Engineer: The target is a bacterial helix-turn-helix domain-containing protein: MQHRNVLAPRLLSQQEAAAYLGISYWTLRDLTFRGEVPHVKIGRRILVDRLDLDAYLDRAKIHHGP

The starting antibody Fv, numbered sequentially along each chain, is: VH: QVQLVESGGGVVQPGRSLRLSCASSGFTVSDYDIHWVRQPPGKGLEWVAFIREGTGNQYYSDSVKGRFTISRDNSKNTVYLQMNSLRAEDTALYYCARENFDEYDIPYLAYWGQGTLVTVSS VL: EIVLTQSPSSLSASVQDRVTITCRASQVVDSFLAWFQQKPGKAPKLLIYAADTLQSGVPSRFRGSGSGTDFTLTISSLQPEDFATYYCQQSYTSRFTFGGGTKVDIK

Predicted structure:
């Protein structure tokens, strides 16, 4: 018998991280390769910290203006 | 029962166009990344392009970007490679291949067609 | 671009020999490396993916090893059907590349 708190995971799979940004898996892989989005290795898994995705979004916003 | 069959190869002059087809059966083509890989006669394998499952994002090697277009027709379960501005160095056997992912999100090209030959000569 | 350098480019071996083929990546590719076998007139056949995972139906004499940049395909006891060309391939980014190939001939 098991009760679970529903916590949003901080570390996302690469597929999940791409979905979070609304981009393809391969676009995320390319961002990671270019050093624009950090990653975390736990064993064989490559994971992405949601906070780093949020920071990337903050940097990537385009503000049109004078 | 997974099968990919390439067609549309032939002999063409430089600067002309050709469209290759990758007819797929035994799976829904939009559920997988589908690649084109080419091999010039007597030479090694060279990745050309792929189309992403679902959304259909397209990725190209530098050698073909701007000249080749990969596309998908889900109603025919077929992926196409439109090859424009063909050059002698595009001469190759063209394979299509289906990509799978393992449990760690690591991709692999598990299924291949038998290829279709494209010859570009003056 | 991630360049894969295979060594040797060709080799000759006898049946039952142990054969070792190497693939060195110009940048870290973690475990995003596959090995293919290709016989004349045939499509490439996947042997190993994720650096060391044997594809279903591939004989256990084939073994992949390595991570990061240095990878090895080992055939523990070469059989007559193993005379072919072998390619490594990386899928670390959307820009896939193959090694130059290693031709394994009978001696």
């Amino acid at each position: 018998m098991q009760h679970r708190n529903v916590l949003a995971p901080r570390l996302l799979s690469q597929q999940e991280a791409a979905a979070y940004l609304g981009i393809s898996y391969w676009t995320l892989r390319d961002l990671t390769f270019r050093g624009e989005v950090p990653h975390v290795k736990i064993g064989r898994r490559i994971l992405v910290d949601r906070l780093d995705l949020d920071a990337y979004l903050d940097r990537a916003k385009i503000h049109h203006g004078p | 029962q997974v099968q990919l069959v390439e067609s549309g190869g032939g002999v063409v002059q430089p600067g002309r166009s050709l469209r290759l087809s990758c007819a797929s059966s035994g799976f829904t083509v939009s559920d997988y990344d589908i690649h084109w890989v080419r091999q010039p006669p007597g030479k090694g394998l060279e990745w050309v392009a792929f189309i992403r499952e679902g959304t259909g994002n397209q990725y190209y090697s530098d050698s073909v970007k701007g000249r080749f277009t990969i596309s998908r027709d889900n109603s025919k379960n077929t992926v196409y490679l439109q090859m424009n501005s063909l050059r002698a160095e595009d001469t190759a056997l063209y394979y299509c291949a289906r990509e799978n992912f393992d449990e760690y999100d690591i991709p692999y090209l598990a299924y291949w067609g038998q290829g279709t030959l494209v010859t570009v000569s003056s | 671009e991630i360049v894969l350098t295979q060594s040797p480019s060709s080799l000759s071996a006898s049946v039952q020999d142990r054969v070792t083929i190497t693939c060195r990546a110009s940048q870290v590719v973690d475990s995003f490396l596959a090995w293919f076998q290709q016989k004349p007139g045939k499509a490439p056949k996947l042997l190993i993916y994720a650096a060391d995972t044997l594809q279903s139906g591939v004989p256990s004499r084939f073994r992949g090893s390595g991570s990061g940049t240095d990878f090895t395909l080992t055939i523990s006891s070469l059989q007559p059907e193993d005379f072919a060309t072998y390619y490594c391939q990386q899928s670390y980014t959307s820009r896939f590349t193959f090694g130059g190939g290693t031709k394994v001939d009978i001696k």

Analyst: Every structure and effect here comes from computational prediction, not measurement.

Engineer: Light S31, in CDR-L1, only grazes target R44. Does light S31P confer improved recognition of the target?

Analyst: No; predicted recognition is essentially unaffected. The proline rests against target I46, and light T53 gains a hydrogen bond to target R44, but neither brings a net benefit. The starting design remains the incumbent.

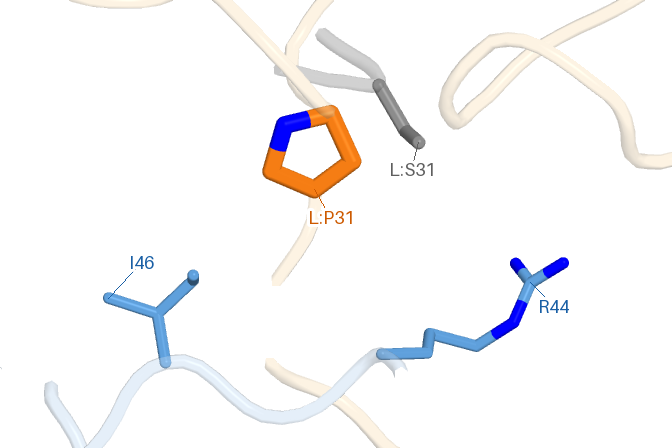
Light S31P beside target R44 and I46, with the old side chain gray, the new one orange and the target's residues blue. These views use one predicted model apiece and draw its polar contacts as dashes; only those that persist from model to model count as bonds in the text.

Engineer: Light D30 forms a salt bridge with target K41. What does light D30Q do to the strength of the complex?

Analyst: It weakens the predicted complex greatly, and no reliable binding arrangement emerges. Glutamine is longer and neutral, so it may suit the space beside that lysine less well than a short acid.

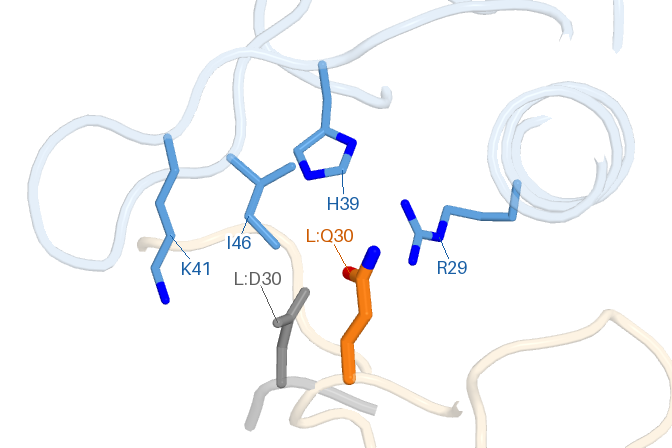
Light D30Q with target R29, H39, K41 and I46.

Engineer: Heavy D33 hydrogen-bonds to target W26, and heavy F50 lies against the same tryptophan. Evaluate the effect of heavy D33L+F50I on affinity.

Analyst: Predicted affinity decreases sharply, and the antibody cannot be placed with confidence. Aliphatic side chains offer neither an acceptor for the indole NH nor an aromatic face. Either loss could matter, and this pair does not separate them.

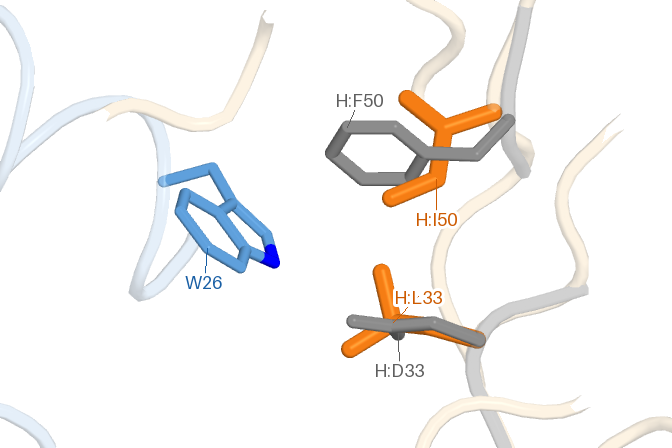
Heavy D33L+F50I around target W26, with the variant laid onto the earlier design's pose.

Engineer: Light Y92, in CDR-L3, packs against target R29 and F33, and its backbone hydrogen-bonds to R29. Does light Y92F strengthen binding?

Analyst: No, predicted binding stays about the same. Phenylalanine keeps all those contacts, so the hydroxyl looks dispensable. The salt bridge from light D30 to target K41 disappears without evident cost, which suggests that the bridge alone does not explain the glutamine result.

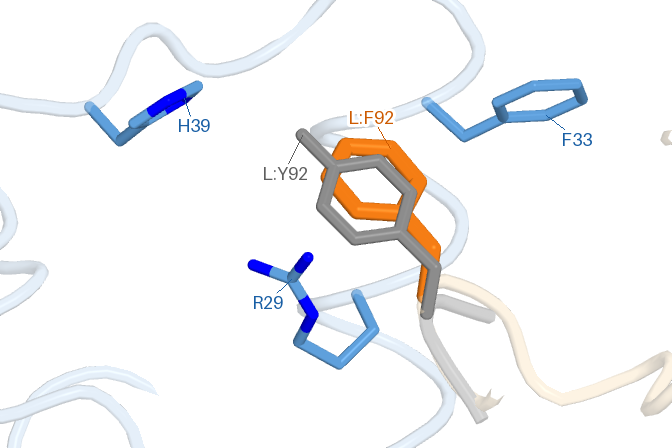
Light Y92F with target R29, F33 and H39.

Engineer: Light F96 also packs against target W26, the hydrogen-bond partner of heavy D33. Does heavy D33V + light F96L improve recognition?

Analyst: No, predicted recognition worsens. The leucine still meets the tryptophan, but the valine hardly reaches it. Heavy E99 now packs against it and supplies a hydrogen bond, apparently without making up for the lost aspartate, the lost ring, or both.

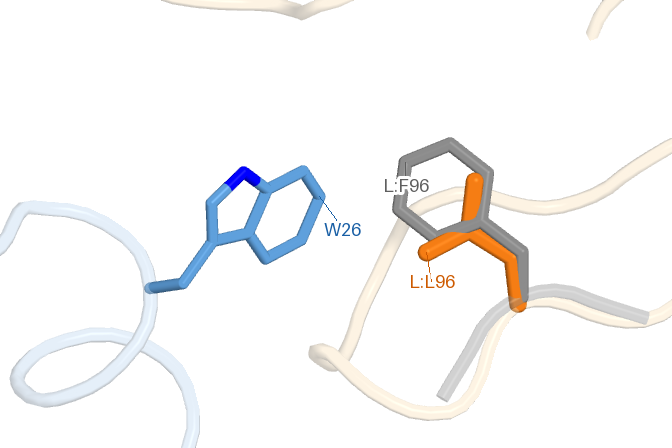
Light F96L next to target W26.

Engineer: In CDR-H3, heavy F101 contacts target Y25 and W26, while heavy Y104 lies along target R44 and R45. What does heavy F101Y+Y104D do to the complex?

Analyst: It weakens it in the prediction. Heavy Y101 stays against target Y25 and hydrogen-bonds to W26. Heavy D104 touches both arginines and forms a salt bridge with R45, and light T53 bonds to target R44. However, heavy E103 loses its backbone hydrogen bond to target R45. A broad ring may serve these arginines better than an added charge, though neither change is isolated.

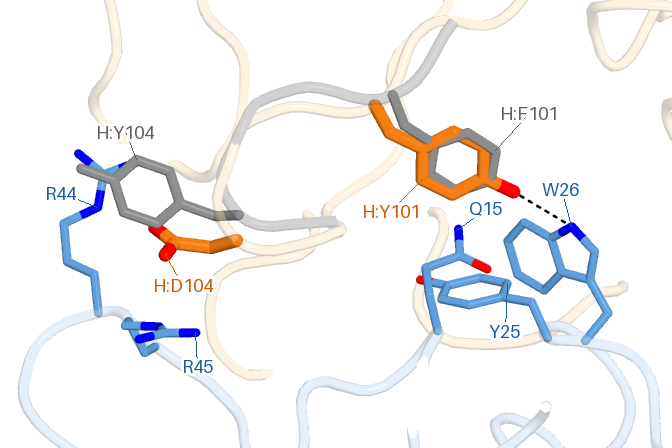
Heavy F101Y+Y104D with target Q15, Y25, W26, R44 and R45.

Engineer: Back at light D30, the partner of target K41, evaluate the effect of light D30W on affinity.

Analyst: Predicted affinity decreases. The tryptophan packs against target K41 and I46 but cannot form a salt bridge. With glutamine also faring badly, the position seems to prefer aspartate's combination of small size and negative charge.

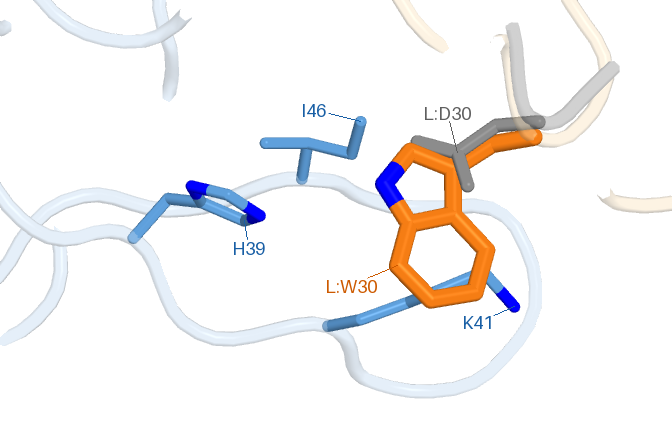
Light D30W with target H39, K41 and I46.

Engineer: Heavy N57, in CDR-H2, just brushes target S24, and light T93 sits against target F33. Does heavy N57D + light T93Y strengthen binding?

Analyst: Yes, it strengthens predicted binding, and this design becomes the incumbent. Light Y93 packs on target F33, plausibly giving that helix residue a broader aromatic partner. Heavy D57 only skims target T27, but its neighbors rearrange. Heavy R52 now hydrogen-bonds to target S24 and T27 and packs against T27, while heavy Y59 loses its bond to target S24 and its packing on W26. The credit belongs to the pair.

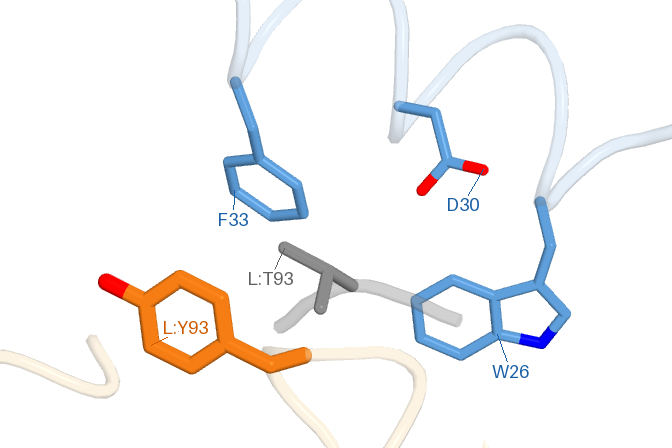
Light T93Y with target W26, D30 and F33.

Engineer: Now light Y93 rests on target F33, and light F96 on target W26. Does light Y93D+F96L improve recognition?

Analyst: No, predicted recognition becomes much worse. Both packing contacts persist, but with smaller side chains, and light D93 sits close to target D30, where like charges probably repel. Heavy R52 also shifts from target S24 and T27 to Q15, while heavy Y59 regains its earlier contacts. The leucine may share the blame.

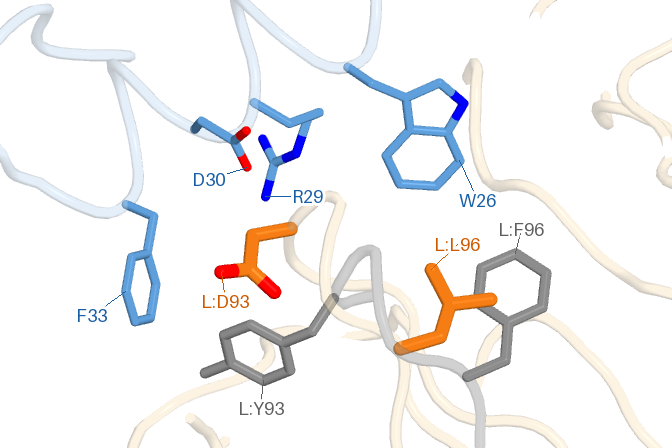
Light Y93D+F96L with target W26, R29, D30 and F33.

Engineer: Light S31 still makes only glancing contact with target R44. What does light S31I do to the strength of the complex?

Analyst: It strengthens the predicted complex, and the change joins the incumbent. Isoleucine packs against target R44, a loop residue whose side chain offers a nonpolar stretch below its charged tip. Proline touched target I46 instead and gained nothing, so reaching the arginine seems to be what helps.

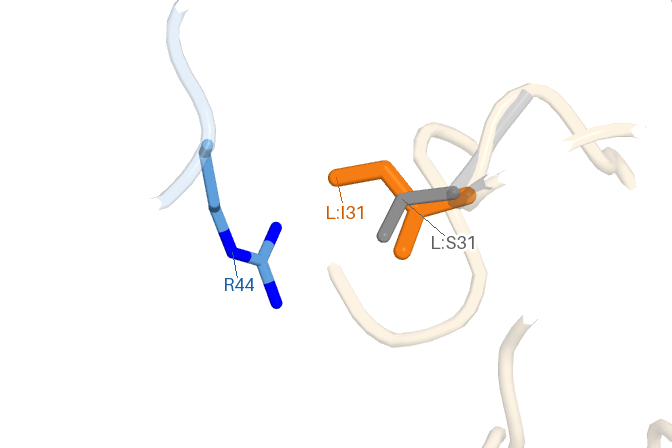
Light S31I beside target R44.

Engineer: Heavy P107, in CDR-H3, packs against target W26. Evaluate the effect of heavy P107A on affinity.

Analyst: Predicted affinity decreases steeply. Alanine still touches the tryptophan, but heavy D105 loses a hydrogen bond to target S13. Contacts gained by heavy Y59 with target S24, light Q27 with target F33 and light S94 with target D30 do not compensate. Proline's ring may both fit the indole and hold the loop in shape.

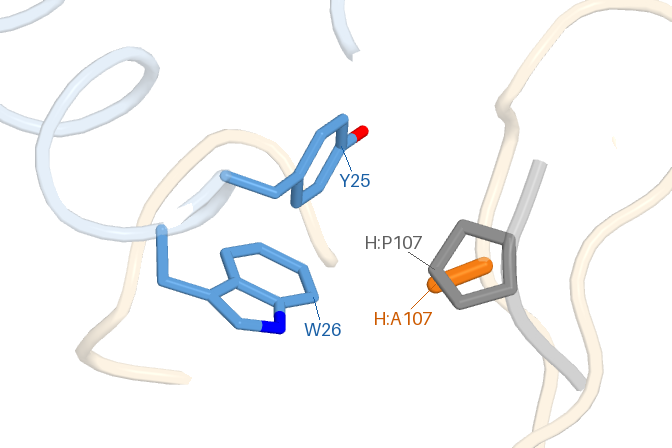
Heavy P107A with target Y25 and W26.

Engineer: Light D52, in CDR-L2, forms a salt bridge with target R44. Does light D52Q strengthen binding?

Analyst: No, predicted binding gets far weaker. Glutamine scarcely contacts the arginine, and a new hydrogen bond to it from light T53 appears to be a poor substitute for the charge pair.

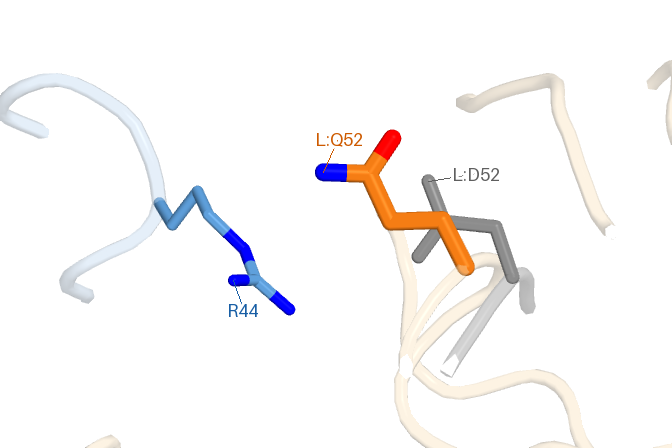
Light D52Q beside target R44.

Engineer: In this incumbent, heavy D33 has only marginal contact with target W26, while light F96 packs against it. Does heavy D33G + light F96W improve recognition?

Analyst: No, predicted recognition worsens. The glycine has no lasting contact with the target, the new tryptophan packs against target W26, and light S94 gains a hydrogen bond to target D30. Glycine might loosen CDR-H1, or the larger ring might fit less well, but the contacts do not settle it.

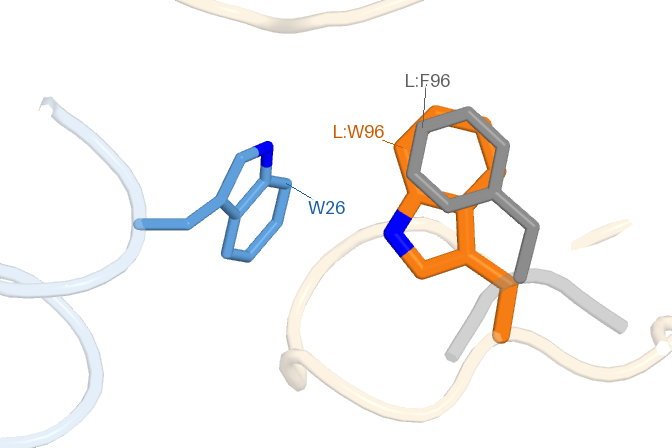
Light F96W next to target W26.

Engineer: Heavy T55, in CDR-H2, has no consistent contact with the target. What does heavy T55S do to the complex?

Analyst: Nothing notable is predicted. Serine does not engage the target either, so the missing methyl group probably matters little. The incumbent keeps threonine.

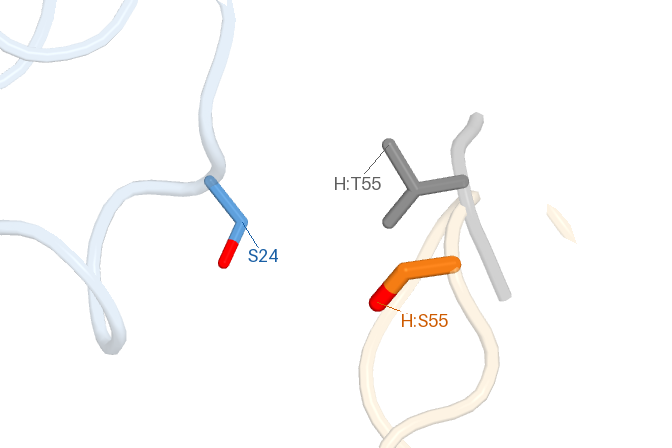
Heavy T55S with target S24.

Engineer: Light D52 pairs with target R44, and light Y92 contacts target R29 and F33. Evaluate the effect of light D52S+Y92L on affinity.

Analyst: Predicted affinity decreases drastically, leaving no dependable model of the complex. Serine removes the same charge that glutamine did, which could be enough. Leucine also removes the ring that phenylalanine preserved, but its own cost is unknown.

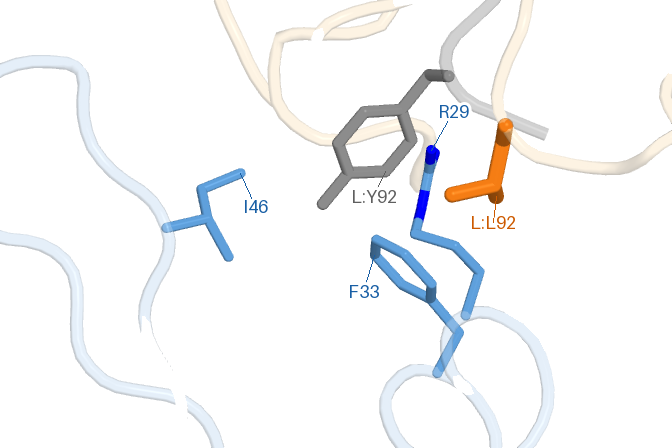
Light Y92L with target R29, F33 and I46.

Engineer: Heavy R52, in CDR-H2, now packs against target S24 and W26. Does heavy R52T strengthen binding?

Analyst: Yes, it strengthens predicted binding, and this design takes over as the incumbent. Threonine keeps the contact with target S24, and heavy D57 now hydrogen-bonds to both target S24 and T27. Removing the long, positive arginine probably frees the aspartate to reach those hydroxyls near the start of the helix.

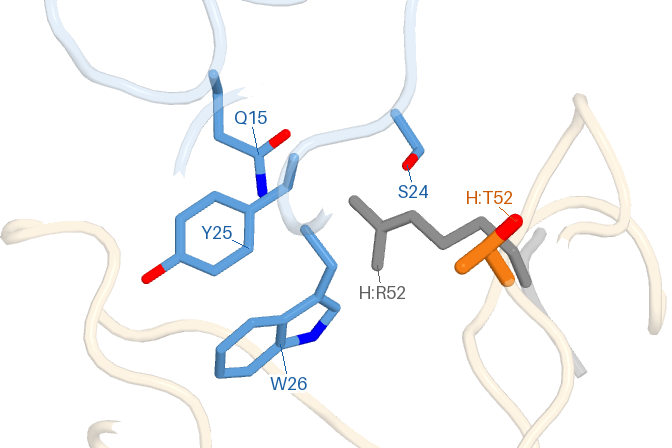
Heavy R52T with target Q15, S24, Y25 and W26.

Engineer: Heavy P107 still lies against target W26. Does heavy P107V confer improved recognition?

Analyst: No, predicted recognition worsens, even though valine packs against both target Y25 and W26 and heavy D105 gains a hydrogen bond to target Q15. Alanine and valine both keep the tryptophan contact and both lose ground, which points to proline's shape or backbone restraint.

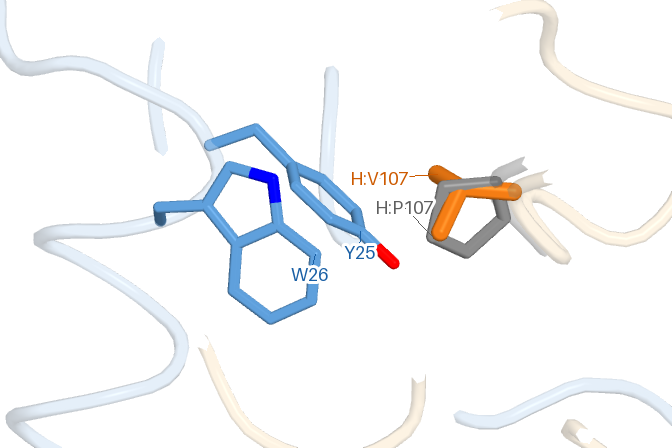
Heavy P107V with target Y25 and W26.

Engineer: Which design is best overall?

Analyst: The one carrying heavy R52T+N57D and light S31I+T93Y. It is predicted to bind far better than the starting design, with a confidently modelled interface. Its sequence is: VH: QVQLVESGGGVVQPGRSLRLSCASSGFTVSDYDIHWVRQPPGKGLEWVAFITEGTGDQYYSDSVKGRFTISRDNSKNTVYLQMNSLRAEDTALYYCARENFDEYDIPYLAYWGQGTLVTVSS VL: EIVLTQSPSSLSASVQDRVTITCRASQVVDIFLAWFQQKPGKAPKLLIYAADTLQSGVPSRFRGSGSGTDFTLTISSLQPEDFATYYCQQSYYSRFTFGGGTKVDIK

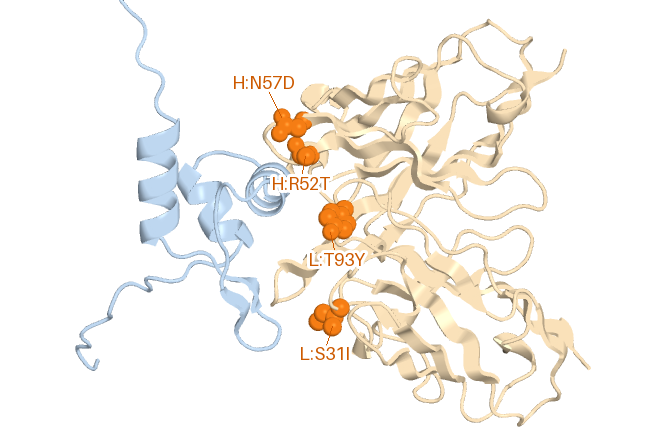
The whole final complex, with the target pale blue, the binder pale orange and the side chains that differ from the start as orange spheres.

Engineer: What does this target want from a binder?

Analyst: The predictions favor enclosing target W26 with rings, from heavy F50, Y59 and P107 and light F96, alongside hydrogen-bond acceptors at heavy D33 and E99. The case for proline is the clearest, since heavy D33, heavy F50 and light F96 change only in pairs. Nearby, heavy F101 packs on target Y25, and heavy D105 hydrogen-bonds to target S13, Q14, Q15 and Y25.

On the basic side, they favor short acids at light D30 and D52, facing target K41 and R44. Nonpolar surface helps too, with light I31 against target R44 and heavy Y104 along R44 and R45. Target R29 and F33 suit aromatic partners: tyrosine or phenylalanine at light 92, and probably tyrosine at light 93. Target S24 and T27 suit an aspartate at heavy 57 with a small neighbor at heavy 52.

The predictions argue against neutralizing either of those light-chain acids, replacing heavy P107, stripping rings from around target W26, or placing an acid next to target D30. A new contact often fails to repay the one it replaces.